Client: The target is an OmpA-like domain-containing protein from Acetobacteraceae, possibly a single domain of it.

Target sequence: MRRALLALVILSAGLRDAAALTPTPVRQIHFDGWHARLDTAALAVLAQIAAEPPAGRWYVVEGFTDASVPPPHDRAMGLARARAAGAELIRLGIPAQLVHMRGYGATDPFSPPRGPAGMVDPAANRVTVWVCYADATICRDVRRSAP

Starting minibinder: MSKKFKKFIDNFFDKIDELAEYAEKNKPEAKMTLSDLVDGLKYFTEKGPSSKQEKKLLKFYKEELGDTLENNPEFRKFFSDKEFKEILKFLKEK

The predicted pose of the binder on its target:
């Protein structure tokens, strides 16, 4: 009885510590149409990001569409999505100078194309938020480096 | 495009040029978003939407501009009460 209780306490503490040491470097929110409105699920994700202290961090907010949105409107829509998410992070208390917003539309310059022009792909209609810090390898490339 | 609508649109874009100059000096990131919305709206205002896809794009640009004006009270001062009411009516048309 005493040994089993102690083991449970140690396991619980270890699990909490491991979760605290493995931050989520990227979070995604999604859009179900040709708009930049933040639904309840999107707002919850942004609140989770903003709940962590911003010290030593910067945020790269990238907006995308699927290939069904024709250029140059795909980039405009991507930017509107990124700015909606970025504005919410700022409203939640992240200093504006730490929030960097970019619109790519249907083209992601760092990934293979997701399909031919005109393709509907609901998963591509997204914002990614990169929660960056100085030692993060994923944040050292030009796309996500510190300003 | 009707004569009344063309006069409204010309006056609207004159006010938007003034707002863009203000935003450039005071809110650089706001100018960037506003400029993209104005360019998109101007494009479809000049040509008129001719497909289901273009109607969806016009709806997107109207909605985003409307949200931008409503969510940034400091931009409100560039419009009279009459102008602002007419702008919101235009942006909310289907």

Consultant: The structures and binding effects that follow are all computed, and only experiments could confirm them.

Client: What does T33I/K52E/F60V do to the starting binder?

Consultant: The predicted effect is strongly negative, with no reliable placement on the target. In the starting design, binder Thr33 hydrogen-bonds to target Arg83, and binder Phe60 lies against target Met77 and Ala80. Isoleucine has no hydroxyl for that bond, and valine covers much less surface than a phenyl ring. Either loss could matter, though even the mutation at Lys52, which has no regular target partner, cannot be excluded.

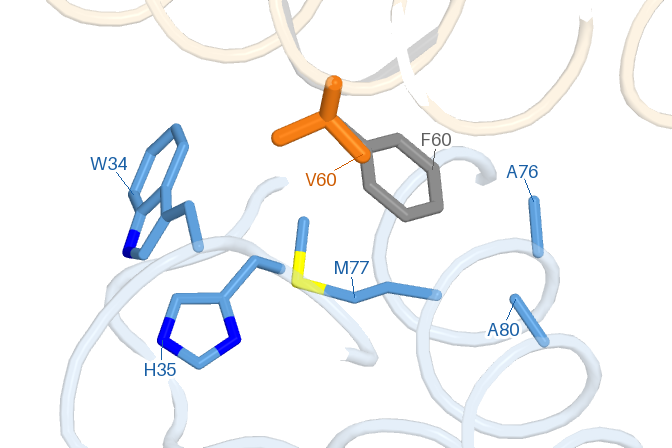
F60V overlaid on the earlier pose near target Trp34, Met77 and Ala80, with the old side chain gray, the new one orange and target residues blue. Dashes in these pictures mark polar contacts in a single prediction; some don't hold up in repeat predictions, and the text doesn't count them.

Client: How about L57F alone?

Consultant: It has a strongly negative predicted effect. Leu57, on the binder's third helix, nestles against target Trp34 and His73, whereas the mutant finds no convincing binding mode. Phenylalanine is also hydrophobic, so the spot probably selects for leucine's particular shape.

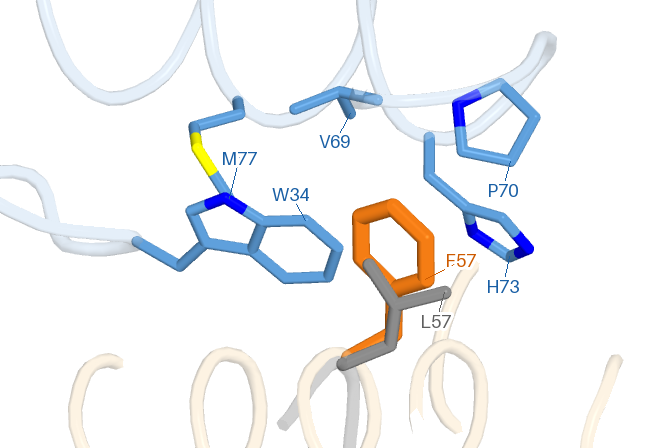
L57F beside target Trp34, His73 and Met77.

Client: And E63Q?

Consultant: The predicted effect is neutral, so the starting design remains the parent sequence. Binder Glu63 forms a salt bridge with target Arg37. Glutamine still rests against that arginine but has no charge, and binder Asp67 picks up a salt bridge to it instead, which may compensate.

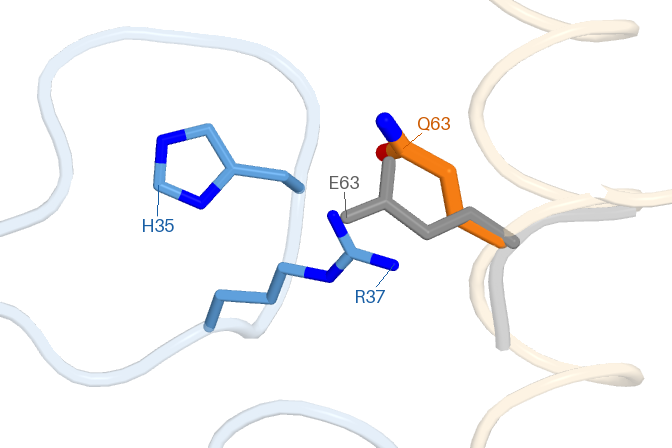
E63Q with target His35 and Arg37.

Client: What happens with K56R/L57M/F60L?

Consultant: The prediction is sharply negative, and the complex becomes uncertain. In the parent sequence, Lys56 and Leu57 both touch target Trp34, while Phe60 covers target Met77 and Ala80. These substitutions look conservative, but together they reshape much of the contact face. Their individual effects cannot be separated.

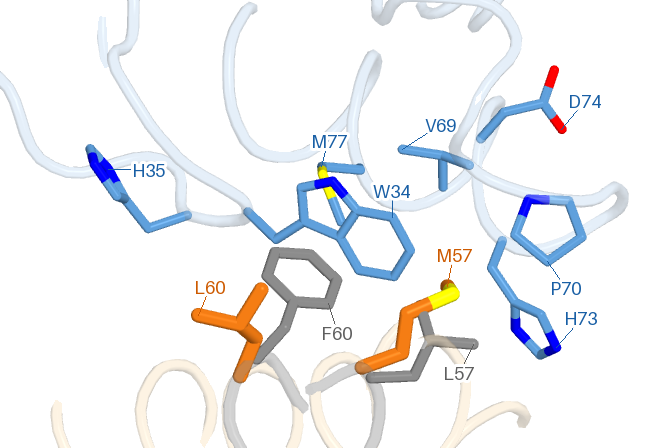
L57M/F60L overlaid on the earlier pose near target Trp34, His73 and Met77.

Client: What about L57M/E63N?

Consultant: This pair is also strongly negative in the predictions, with no dependable pose. Flexible methionine replaces the branched leucine against target Trp34 and His73, and asparagine gives up the salt bridge to target Arg37. Since position 63 can lose its charge harmlessly, L57M is the likelier cause, although asparagine's shorter reach could contribute.

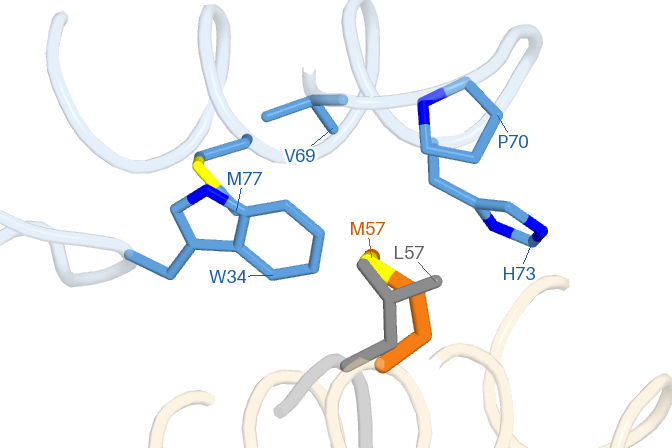
L57M among target Trp34, His73 and Met77.

Client: How does D36P/F60M/Y61N fare?

Consultant: The predicted effect is heavily negative, leaving the binder without a settled position. Binder Tyr61 hydrogen-bonds to target His73 and leans on both it and Ala76, a role asparagine is probably too small to fill. The design also removes the Phe60 ring and replaces Asp36, which only grazes target Leu79, with a proline that could kink the second helix.

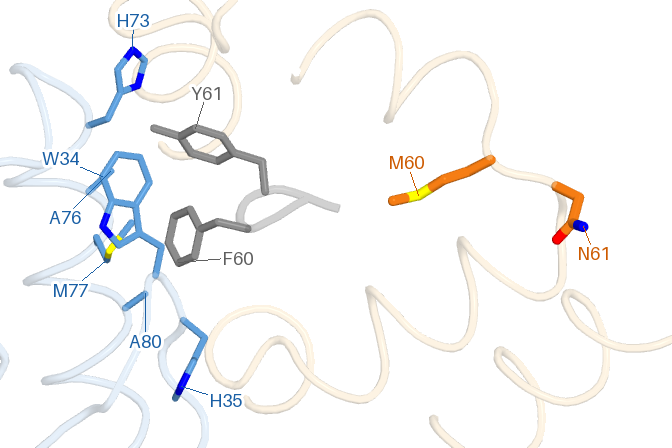
F60M/Y61N overlaid on the earlier pose near target His73, Ala76, Met77 and Ala80.

Client: And E29I/D36N/E64P?

Consultant: A large negative effect is predicted, and no credible complex emerges. Binder Glu29 bonds to target Arg83 through its backbone, which isoleucine could in principle preserve, and Asp36 has little contact to lose. Binder Glu64 sits against target Ala80 in the third helix. Proline lacks the backbone NH that helices rely on, making E64P a plausible but unproven culprit.

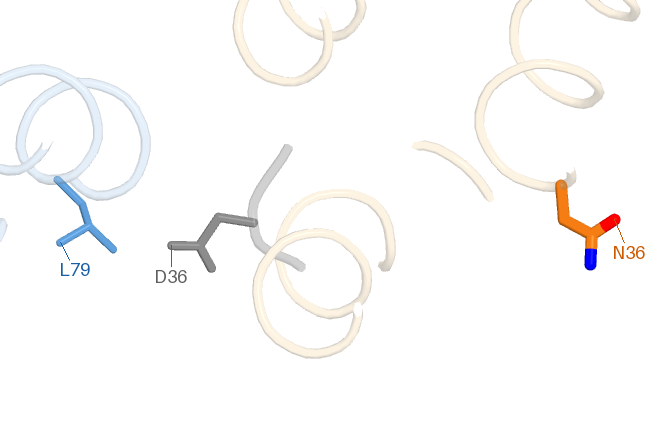
D36N overlaid on the earlier pose next to target Leu79.

Client: What comes of T33W/F60L/E63Q?

Consultant: The predicted effect is strongly negative here too, with no trustworthy pose. E63Q is tolerated alone, which points to the other mutations. Tryptophan puts a bulky ring where a small threonine bonds to target Arg83, and leucine removes the aromatic surface over target Met77 and Ala80.

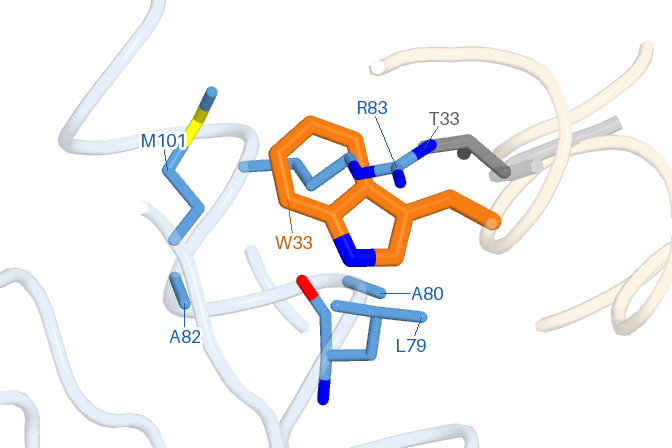
T33W overlaid on the earlier pose near target Leu79, Ala80 and Arg83.

Client: Does E63Y change anything?

Consultant: Its predicted effect is negligible. Tyrosine keeps contact with target Arg37 but loses the salt bridge. Aromatic rings can lie favorably against arginine, and with glutamine also accepted, binder position 63 seems not to need a negative charge.

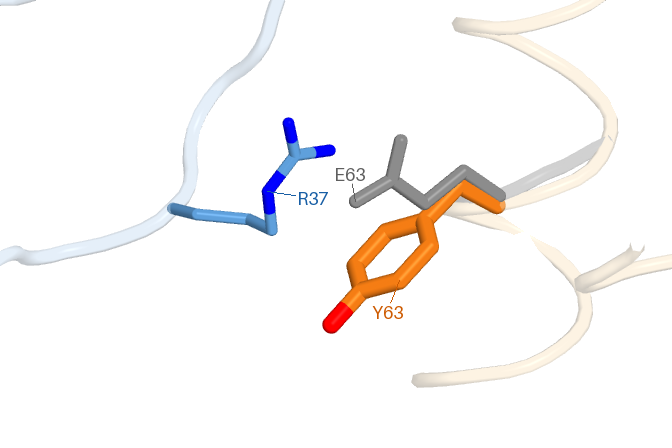
E63Y alongside target Arg37.

Client: What about A30D?

Consultant: The prediction is essentially unchanged. Ala30, on the binder's second helix, only brushes target Arg83, while aspartate forms a salt bridge with it. The cost of drawing charged groups away from water may cancel the benefit.

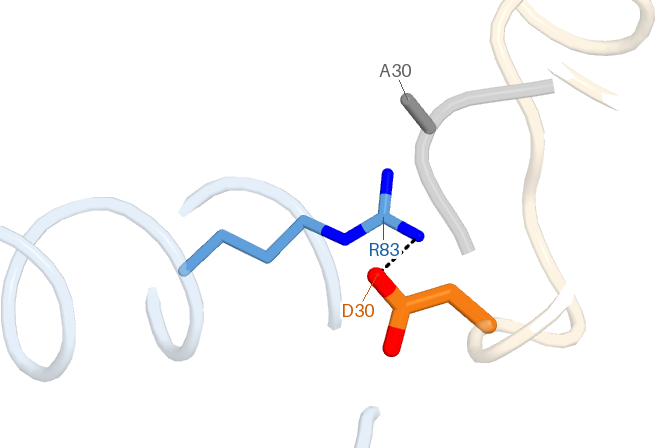
A30D near target Arg83, with the old binder overlaid on the new pose.

Client: And Q53Y?

Consultant: The predicted effect is negative. Both glutamine and tyrosine at binder position 53 lie against target Trp34, so the contacts do not explain the decline. Offering the tryptophan an aromatic partner here does not appear to help.

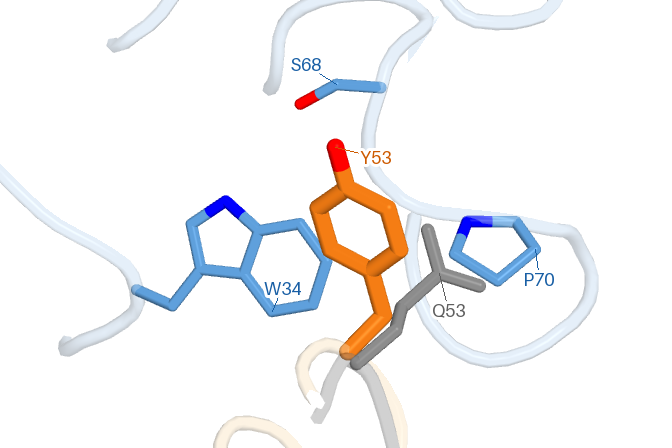
Q53Y with target Trp34, Ser68 and Pro70.

Client: How does A30T/Q53G do?

Consultant: It comes out negative in the predictions, and the binder sits differently. Binder Thr30 loses alanine's light touch on target Arg83, and Gly53 leaves target Trp34 and merely skims Ala76. Glycine has no side chain and tends to loosen helices, which may account for this, but it is not tested alone.

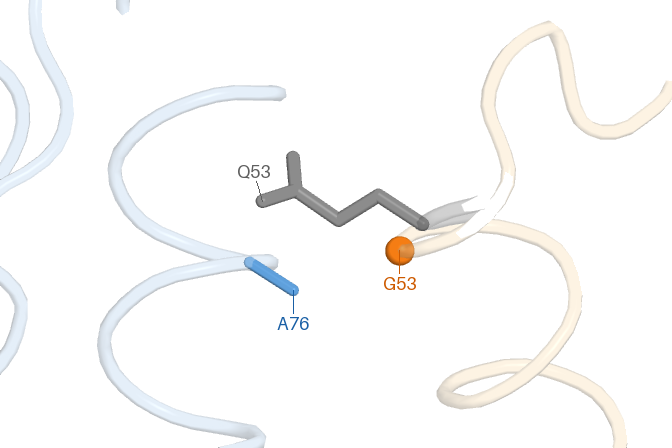
Q53G near target Ala76, with the old binder overlaid on the new pose.

Client: What does E29K/L57Y do?

Consultant: The predicted effect is severely negative, with no well-defined complex. Lysine brings a positive charge near target Arg83, and tyrosine puts a ring in leucine's place against target Trp34 and His73. The latter echoes L57F, though either mutation could contribute.

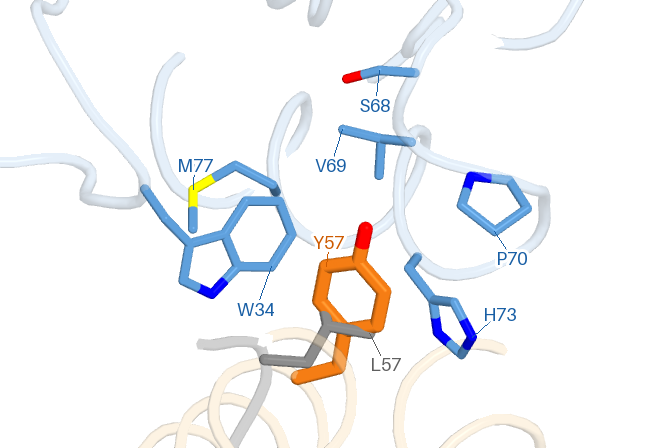
L57Y near target Trp34, Pro70 and His73.

Client: What about K6D/Y22L?

Consultant: The predicted effect is positive, and this design becomes the parent sequence. Both positions are in the binder's first helix, and neither holds a consistent target contact before or after. The binder moves, however. Its Met1 meets target Pro70, its Thr33 lets go of Arg83, its Phe44 leaves His73, and its Lys59 approaches the similarly charged Arg37. The benefit may come indirectly from how the helices settle, and neither mutation can take sole credit.

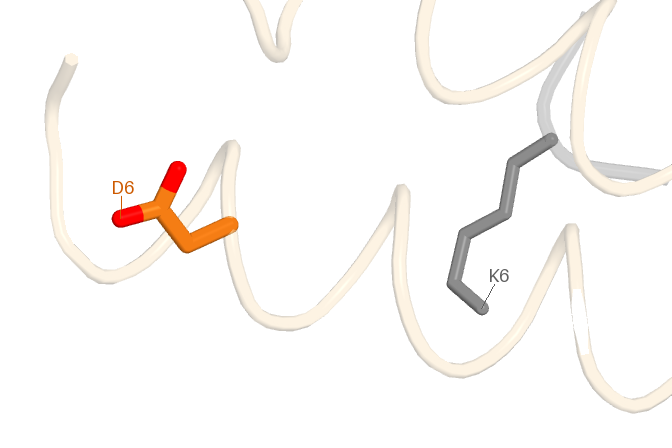
K6D with the old binder overlaid on the new pose and no target residue close enough to draw.

Client: And Q53E on that parent sequence?

Consultant: This has a positive predicted effect and is carried forward. Glutamate touches target Trp34 just as glutamine does, but the binder repositions again and its first helix engages further. Binder Phe5 contacts target His73, Asp6 hydrogen-bonds to that histidine, and Phe13 reaches target Ala76. Binder Lys59 also no longer sits close to target Arg37. These wider changes probably explain the gain, though how the added charge brings them about is unclear.

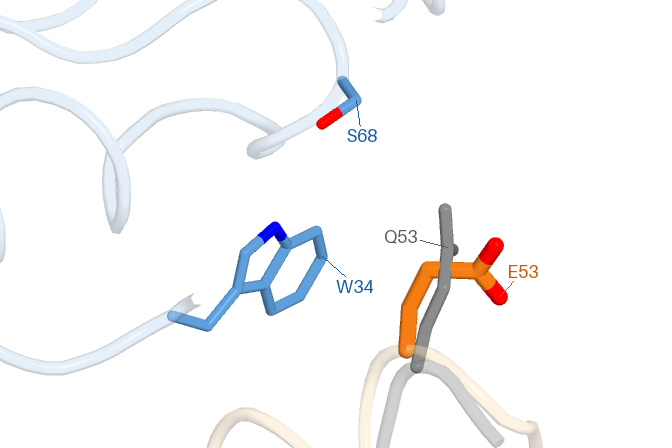
Q53E beside target Trp34 and Ser68.

Client: How does K59D/F75I/K85E compare?

Consultant: The predicted effect is positive, giving a new parent sequence. These binder positions, in the third, fourth and fifth helices, have no lasting target contact in either form, and binder Tyr61 even loses its packing against target His73 while keeping the hydrogen bond. The contacts therefore offer no explanation. Exchanging two lysines for acids may suit a site bordered by target Arg37 and Arg83, but F75I could also matter.

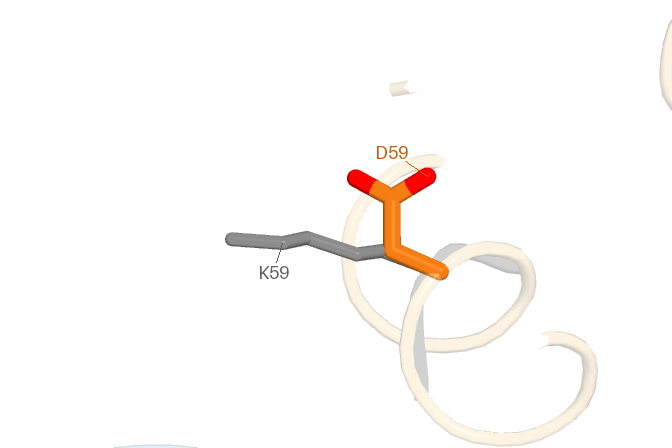
K59D, with no target residue near enough to draw.

Client: What happens with E64Q/F79I?

Consultant: The predicted effect is neutral, so neither mutation is kept. Binder Gln64 rests on target Ala80 as glutamate does, suggesting that this contact does not depend on charge. Binder position 79, in a loop, has no regular target partner with either residue.

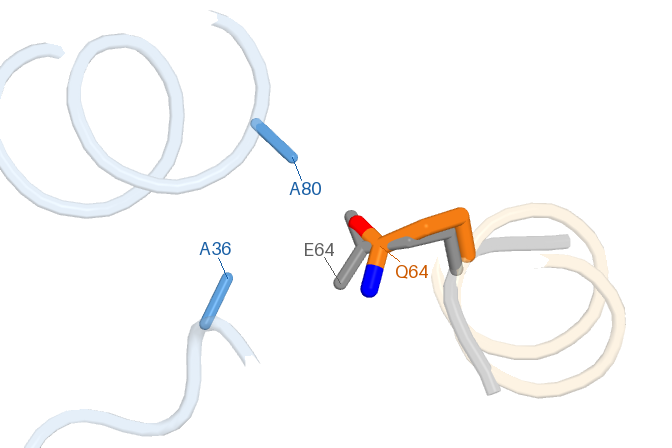
E64Q with target Ala36 and Ala80.

Client: And K4E?

Consultant: No appreciable effect is predicted, and the parent sequence stands. Binder position 4 makes no persistent target contact either way, while binder Phe13 loses touch with target Leu79. Extra negative charge is apparently not useful everywhere.

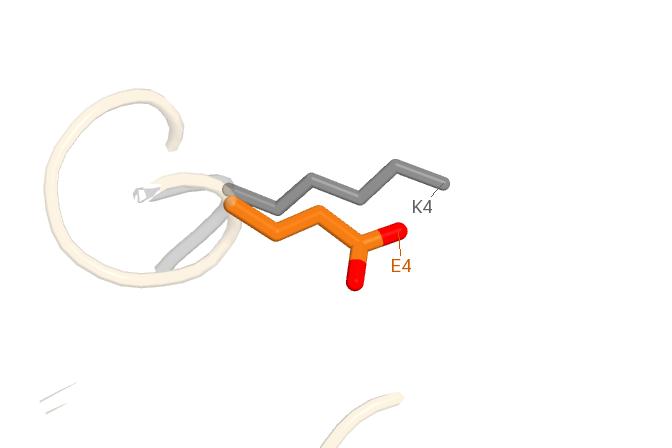
K4E, with no target residue within drawing range.

Client: Which design is best overall?

Consultant: The one carrying K6D/Y22L/Q53E/K59D/F75I/K85E. It is predicted to be far better than the start, and its modelled interface is confident.

Final sequence: MSKKFDKFIDNFFDKIDELAELAEKNKPEAKMTLSDLVDGLKYFTEKGPSSKEEKKLLDFYKEELGDTLENNPEIRKFFSDKEFEEILKFLKEK

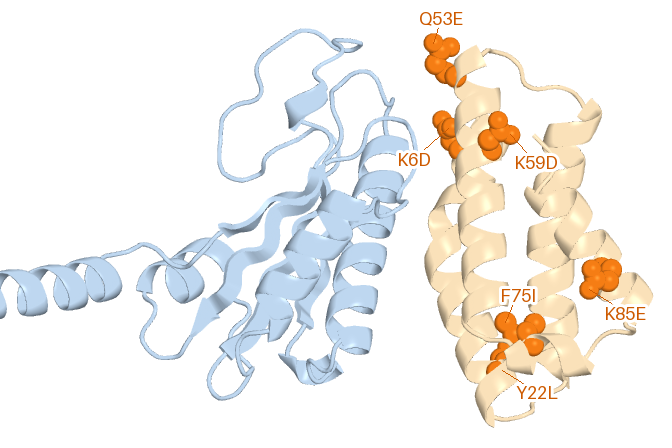
The whole final complex, with the target pale blue, the binder pale orange and side chains that differ from the start as orange spheres.

Client: So what does this target want from a binder?

Consultant: The predictions favor two helices presenting hydrophobic side chains, edged with acidic ones. On the binder's third helix, they favor Leu57 against target Trp34 and His73, Phe60 over His35, Met77 and Ala80, and Tyr61 hydrogen-bonded to His73. Leucine has direct support from a single mutation, whereas the two aromatics are changed only in combinations. Binder Glu53 and Lys56 flank target Trp34, with glutamate preferred at 53. Position 63 accepts glutamate, glutamine or tyrosine beside target Arg37, and 64 accepts glutamate or glutamine.

On the binder's first helix, Phe5 and Ile9 meet target His73, Asp6 hydrogen-bonds to it, Phe13 spans Ala76, Leu79, Ala80 and Arg83, and Asp17 forms a salt bridge with Arg83. Of these, only position 6 is varied, so the rest are supported by modelled contacts alone.

The predictions argue against aromatic rings at binder positions 53 and 57 and, less conclusively, against shrinking Phe60 or Tyr61, putting proline or glycine in the contacting helices, or placing positive charge near the target's arginines.